Engineer: The target is a PIN domain-containing protein from Pseudomonadota, possibly just one domain of it: MNEGPRLIVLDTNVVLDILHFDEALTRPLRTALETGILHGAVSEATFGEWTRVLTYPVFRLSPAHQAERSATYRAWCDFFTPPAVTGVARCRDRDDQKFLDLAAGLSIPLVSKDRAVLKLRRRRHPQPLIFSPLDACAWLAGGS

The starting minibinder is: DDEYEAMVMAIIEDFDDLEEIEEFMRHLVKLLSPSRIKKMIEAARKLKANRKELGLSDEKIEKLEHILEILKAAYDDYEDDDFYLDQ

Structure prediction before any mutation:
């Protein structure tokens, strides 16, 4: 019987879909975060990427809106120093490795849209469990 | 009002040269869905077509063309994929 919130690592591209683009596909994830069924796990490096992305001129966010988005995601998350771990899947894109390391170190799933990350699901080695946003929504629905 | 035209214009105005644009665009395309990349392609084409009305310099047109090349390459990667990732 699962009585606590499920803990998950979210790639920045998924957080953007939830909090900036308000994508219909990710709304079940947003609802789960808002109601406390799901919690985010972040490190200084992964949360730092979120705050940096919020400053990109392409998103045209005022400092007040940047602060609001940052605070919203922060409220859904707990901070961790990534545990030491071996056997973590290696991603060719080094900017994504911090998400894999965190998820593997905590033994929790990673949700990502990144093709390089999703291709790692094909490996035979122990990995963090990796979901697309669609897979994560199905996982939430099936886990009750 | 076209928010994607505003997004493309922000990129053109924020960066000084093509190398900076290339580096930024490589990061940006990983954050966007294929449908949003497609919308940015159409927005960039529209801005280029309307250069005279918008007063876009040759320098800004060169930046637009570079952005368009990168967006198209990223979009084609999704269309050519054996694995369908996300919309």

Analyst: All structures and binding effects here are computational predictions, with no experimental measurements behind them.

Engineer: After A10K/L28M, does the binder attach to the target better than before?

Analyst: No, it is predicted to attach less well. In the binder's second helix, Met28 keeps leucine's contact with target Val58 and adds Phe59, while Lys10 in the first helix still lies against target Pro57. However, binder Ala6 and Asp14 lose target Arg60 and Pro57, respectively, which may outweigh the gains.

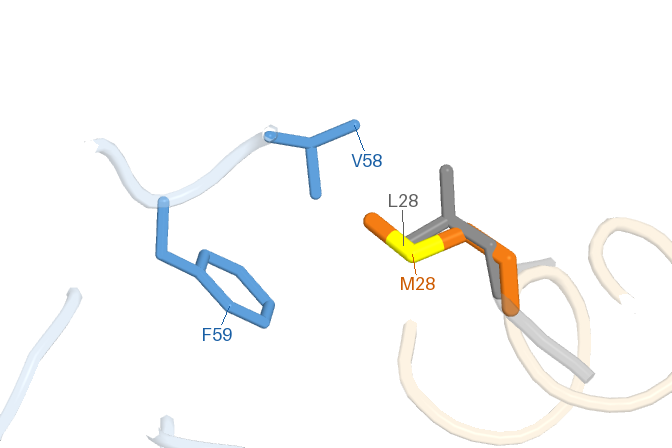
L28M beside target Val58 and Phe59, with the old side chain gray, the new one orange and target residues blue. Throughout, dashed lines are the polar contacts of just the one model drawn; a bond that most other predictions lack is treated as absent in the text.

Engineer: Is K38Q/D77E an improvement on the running best?

Analyst: No, it is predicted to be roughly equal. Binder position 38 makes no lasting target contact either way. In the fourth helix, Asp77 hydrogen-bonds to target Arg115 through a backbone atom; the longer Glu77 forms salt bridges with target Arg92 and Arg115, to no apparent advantage.

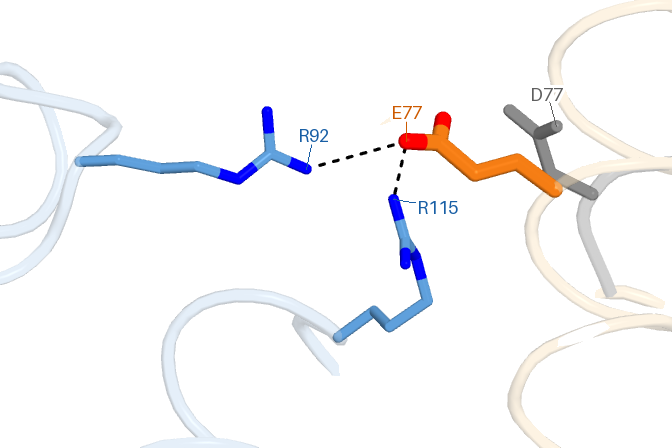
D77E with target Arg92 and Arg115.

Engineer: Is the L28A/D81E candidate a stronger binder?

Analyst: No, it is predicted to be weaker. Glu81, in a binder loop, preserves aspartate's salt bridge to target Arg115, but Ala28 no longer reaches target Val58. That lost hydrophobic contact is the likelier cause, although neither mutation appears alone.

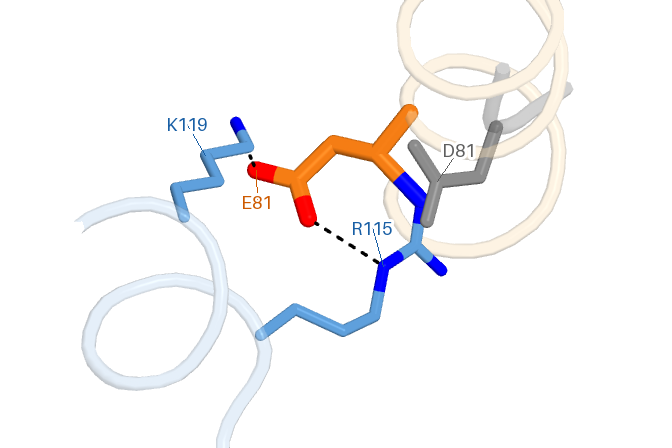
D81E with target Arg115 and Lys119.

Engineer: Would A6Q/D77E help or hurt the interaction?

Analyst: Neither, in the predictions. Binder Ala6 rests against target Arg60, whereas Gln6 only grazes it. This time Glu77 simply repeats aspartate's hydrogen bond to target Arg115, so the position appears to tolerate either acid.

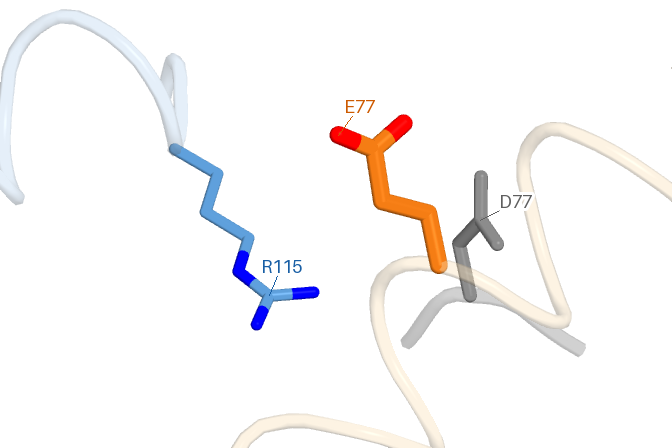
D77E with target Arg115.

Engineer: What's L32Q/D86S likely to do to binding?

Analyst: Likely diminish it greatly, and the complex can no longer be modelled with confidence. Binder Leu32, in the loop after the second helix, sits against target Phe21, while Asp86 has no stable contact. I suspect polar glutamine is a poor partner for that aromatic ring.

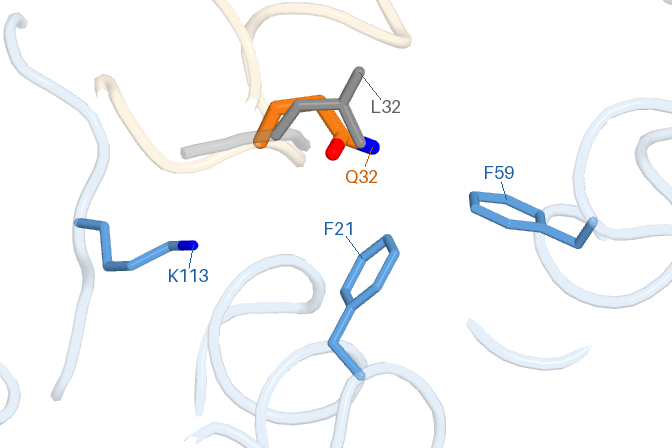
L32Q with target Phe21, Phe59 and Lys113.

Engineer: Does the binder attach better after S33N/M40I?

Analyst: No, the predicted attachment is weaker. Binder loop residue Ser33 skims target Lys113, and Asn33 skims Glu23 as well. In the third helix, Ile40 loses methionine's faint touch on target Val58. Such marginal contacts don't explain the drop.

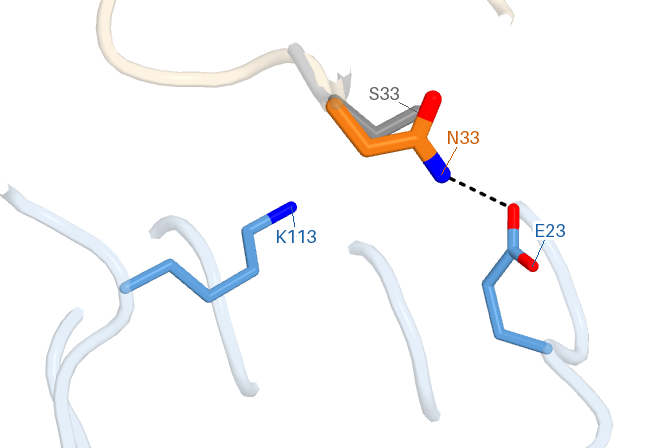
S33N with target Glu23 and Lys113.

Engineer: Does R36Q/Y78F improve on the running best?

Analyst: Yes, it is a predicted improvement, and both mutations carry forward. In the binder's third helix, Arg36 lies on target Phe21 and pairs with Glu23. Gln36 keeps Phe21 and hydrogen-bonds to target Asp17, Glu23 and Lys113; its amide can both donate and accept, which suits these mixed charges.

Phe78 settles against target Arg115, which tyrosine hardly reaches. Binder Tyr4 and Met7 also gain target Phe21, and binder Glu3 hydrogen-bonds to target His20. The credit can't be divided between the mutations.

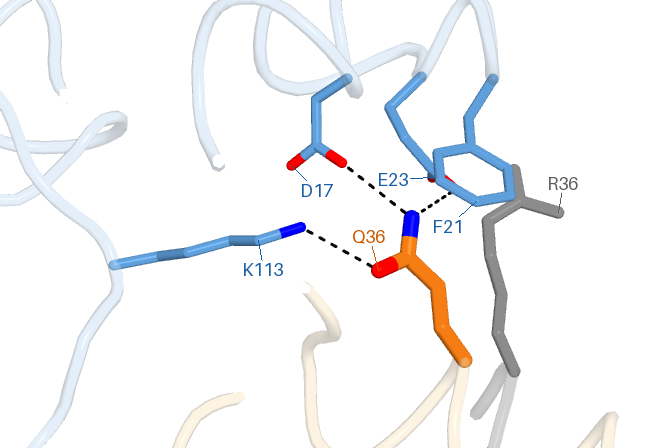
R36Q with target Asp17, Phe21, Glu23 and Lys113.

Engineer: Is L31I/Q36M a stronger binder?

Analyst: No, it is predicted to be far weaker. Binder Leu31, ending the second helix, nestles among target Asn13, Leu16, Val53 and Tyr56, with a backbone hydrogen bond to Lys113. Ile31, branched closer to its backbone, keeps only Val53 and Tyr56. Met36 touches target Phe21, Val58 and Phe59 but gives up glutamine's hydrogen bonds, and the binder shifts on the target. Either mutation could be responsible.

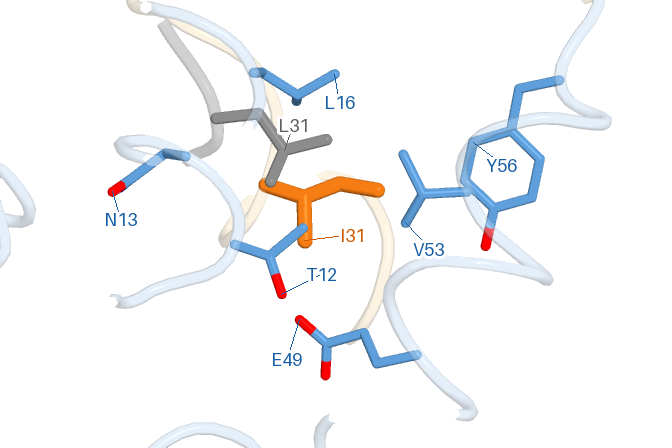
L31I with target Thr12, Asn13, Leu16, Glu49, Val53 and Tyr56.

Engineer: Would Y84W help or hurt?

Analyst: Neither, by the computed result. In the binder's fifth helix, Tyr84 hydrogen-bonds to the backbone of target Lys113 and lies against Lys113, Arg115 and Leu118. Trp84 holds none of these, which suggests they contribute little.

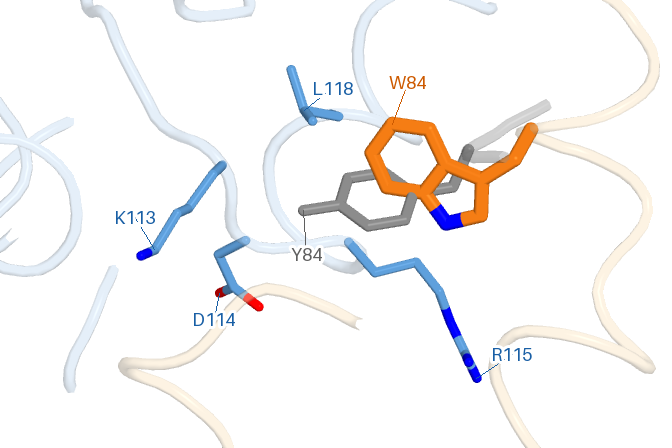
Y84W with target Lys113, Asp114, Arg115 and Leu118.

Engineer: What's E3M likely to do to binding?

Analyst: Likely enhance it, so it joins the running best. Near the start of the binder's first helix, glutamate's hydrogen bond to target His20 gives way to methionine lying against target Phe21. Binder Ala10 also gains target Val58. An uncharged, flexible side chain plausibly suits that aromatic surface better.

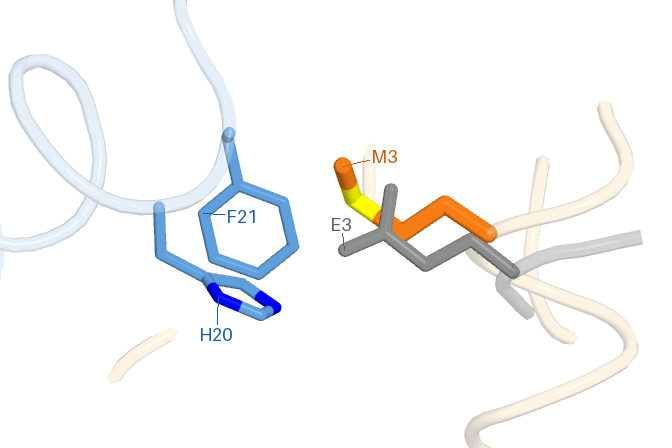
E3M with target His20 and Phe21.

Engineer: After Q87N, does the binder attach better?

Analyst: No, it is predicted to attach about as before. This is the binder's last residue, and neither amide side chain engages the target consistently.

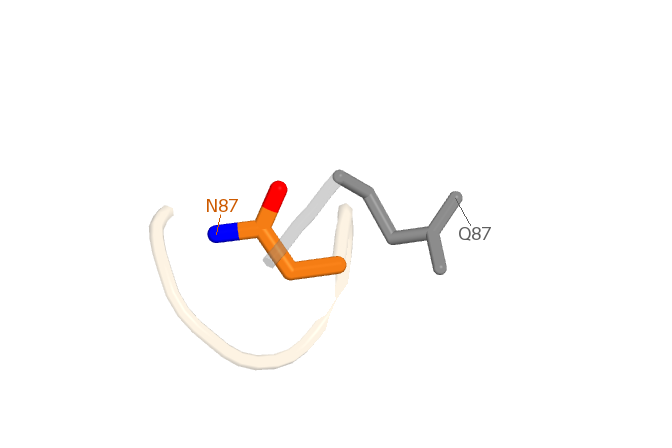
Q87N, with the old binder laid onto the new pose and no target residue near enough to draw.

Engineer: Is M3R/F83Q an improvement on the running best?

Analyst: No, it is a predicted step backward. Binder Arg3 still touches target Phe21 and adds a hydrogen bond to its backbone. In the fifth helix, Gln83 loses phenylalanine's contact with target Lys119. Both mutations replace a nonpolar side chain with a polar one, and this candidate can't separate their effects.

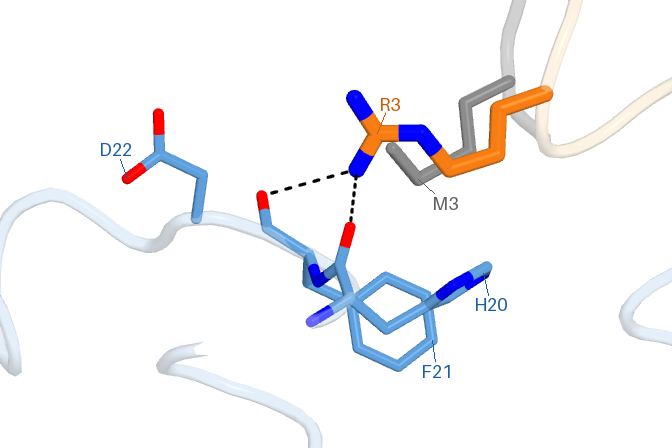
M3R with target His20, Phe21 and Asp22.

Engineer: Is Y84W/D86N a stronger binder?

Analyst: No, it is expected to bind about as well. Binder Tyr84 now only brushes target Arg121, and Trp84 brushes Arg122. Asn86 drops aspartate's slight contacts with target Ser132 and Leu134, so little is exchanged.

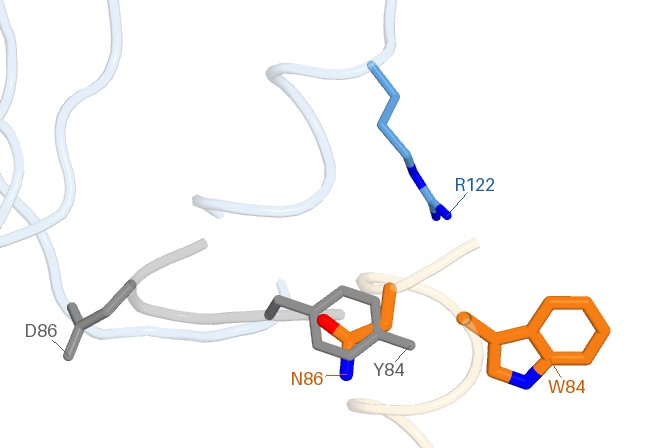
Y84W/D86N near target Arg122, with the old binder laid onto the new pose.

Engineer: Would L32Q/D81Q help or hurt?

Analyst: Hurt badly, the predictions say. Binder Gln32 leaves target Phe21 and only grazes Lys113. Neutral Gln81 hydrogen-bonds to target Arg115 but forfeits aspartate's salt bridges with Arg115 and Lys119. Both L32Q candidates fall steeply, which points to the leucine, though the lost charge may matter too.

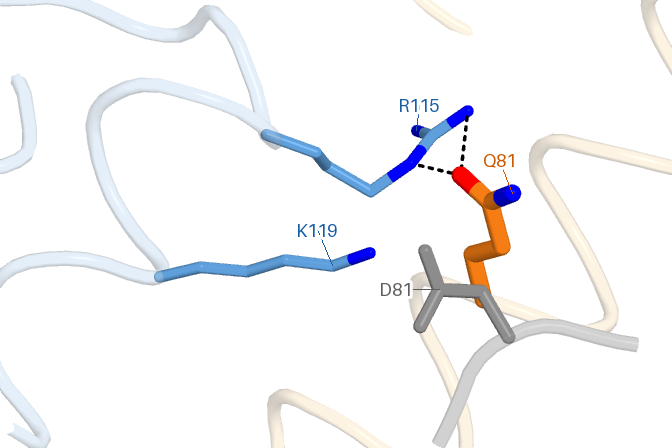
D81Q with target Arg115 and Lys119.

Engineer: What's M3R alone likely to do?

Analyst: Likely diminish binding. Where binder Met3 simply rests on target Phe21, Arg3 touches His20 and Phe21 and hydrogen-bonds to their backbones. Methionine thus outperforms both glutamate and arginine, perhaps because their hydrogen bonds don't repay the cost of partly burying a charge. It also means F83Q needn't be the cause of the earlier decline.

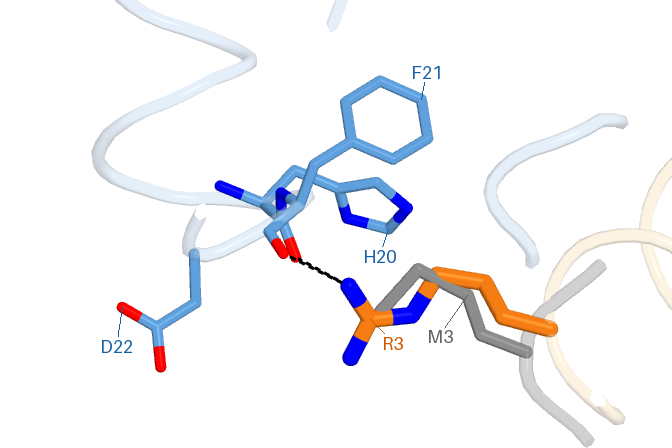
M3R with target His20, Phe21 and Asp22.

Engineer: Does the binder attach better after L28F/Y84W?

Analyst: Yes, it is predicted to attach better, and both mutations are kept. Binder Phe28 extends leucine's contact with target Val58 to Phe59. Trp84 lies against target Lys119 and Arg122, where tyrosine only skims Arg121, and binder Asp14 gains a salt bridge with target Arg60.

Y84W makes little difference in earlier candidates, so I lean toward Phe28, without proof. Met28 also reaches Phe59, in a weaker candidate containing A10K, so that contact alone guarantees nothing.

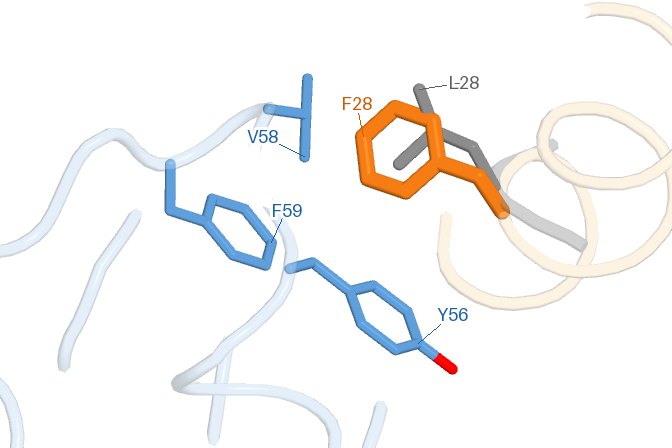
L28F with target Tyr56, Val58 and Phe59.

Engineer: Does S33E/D81W improve on the running best?

Analyst: No, it is computed to be a step backward. Replacing binder Ser33 with glutamate puts a negative charge close to target Asp17 and Glu23. Trp81 still lies against target Arg115 and Lys119 but cannot form aspartate's salt bridges. Repulsion and lost attraction could both contribute.

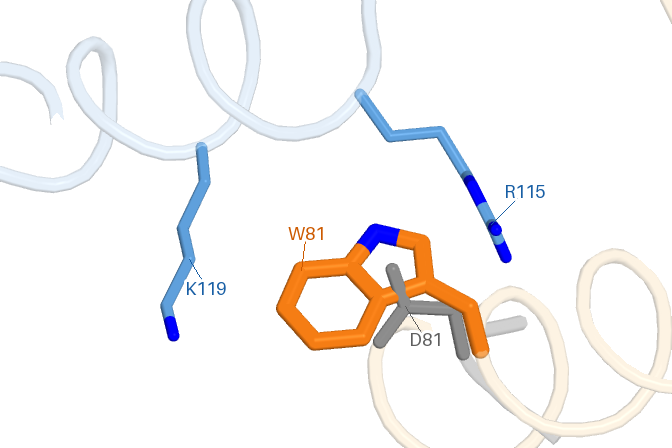
D81W with target Arg115 and Lys119.

Engineer: Is A10G/D14G a stronger binder?

Analyst: Yes, it is predicted to be stronger and becomes the running best. In the binder's first helix, Ala10 contacts target Val58 and Arg60, while Asp14 contacts target Pro57 and forms a salt bridge with Arg60. The glycines only graze this patch, and binder Met7 loses target Phe59. The contacts don't explain the gain, and glycine usually destabilizes helices.

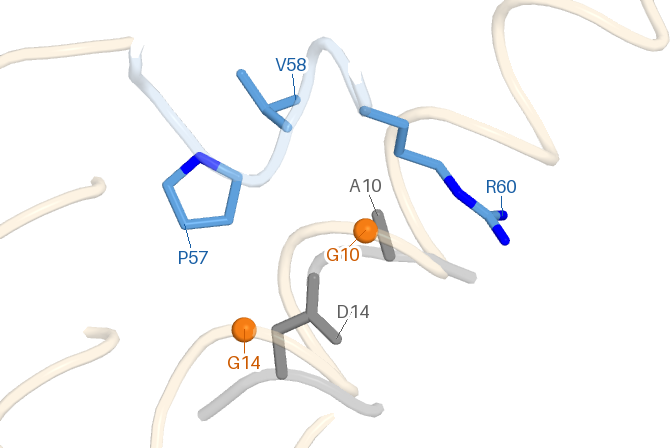
A10G/D14G with target Pro57, Val58 and Arg60.

Engineer: Would D76E/D86N help or hurt?

Analyst: Neither, as modelled. Binder positions 76 and 86, in the fourth and fifth helices, have no persistent target contact before or after, so the running best stands.

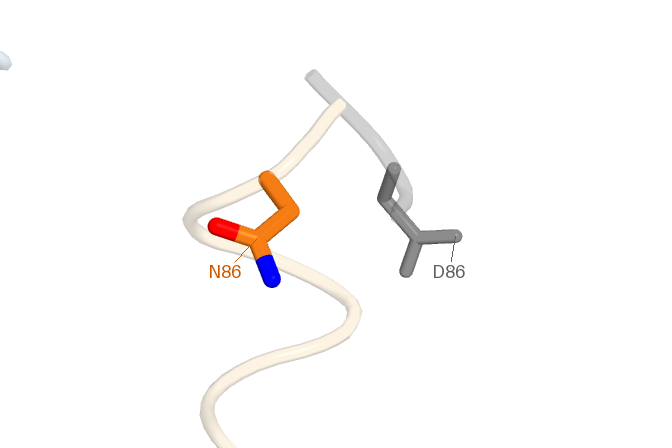
D86N, with the old binder laid onto the new pose and no target residue close enough to show.

Engineer: Which design is best overall?

Analyst: The one carrying E3M/A10G/D14G/L28F/R36Q/Y78F/Y84W. It is predicted to bind far better than the start, with a confidently modelled interface. Its sequence is: DDMYEAMVMGIIEGFDDLEEIEEFMRHFVKLLSPSQIKKMIEAARKLKANRKELGLSDEKIEKLEHILEILKAAYDDFEDDDFWLDQ

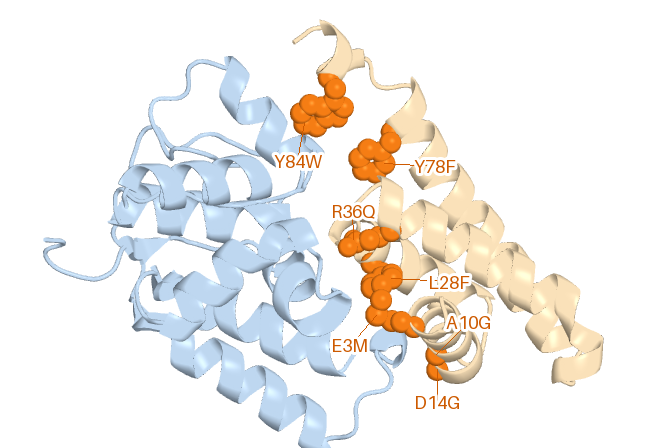
The whole final complex, with the target pale blue, the binder pale orange and side chains that differ from the start as orange spheres.

Engineer: What does this target want from a binder?

Analyst: The predictions favor nonpolar cover for target Phe21, supplied by binder Met3, Tyr4, Met7 and Leu32. The target's stretch from Tyr56 to Phe59 takes hydrophobic side chains too, from binder Ile11, Phe15, Phe24 and Phe28. Binder Leu31 fits against target Asn13, Leu16 and Val53, while Gln36 offers a neutral amide to target Asp17, Glu23 and Lys113.

Around target Arg115, Lys119 and Arg122, the favored design places acids at binder positions 77 and 81 and phenylalanines at 78 and 83. Binder Glu13 and Lys30 add salt bridges to target Arg60 and Asp93, respectively. Glycines at binder positions 10 and 14 are favored as a pair, for unclear reasons.

The clearest thing to avoid is glutamate or arginine at binder position 3. From paired mutations, the predictions also argue against glutamine at 32, alanine at 28, L31I together with Q36M, an acid at 33 and losing the charge at 81. The substitutions tried at binder positions 38, 76 and 87, which make no lasting target contact, appear to offer little.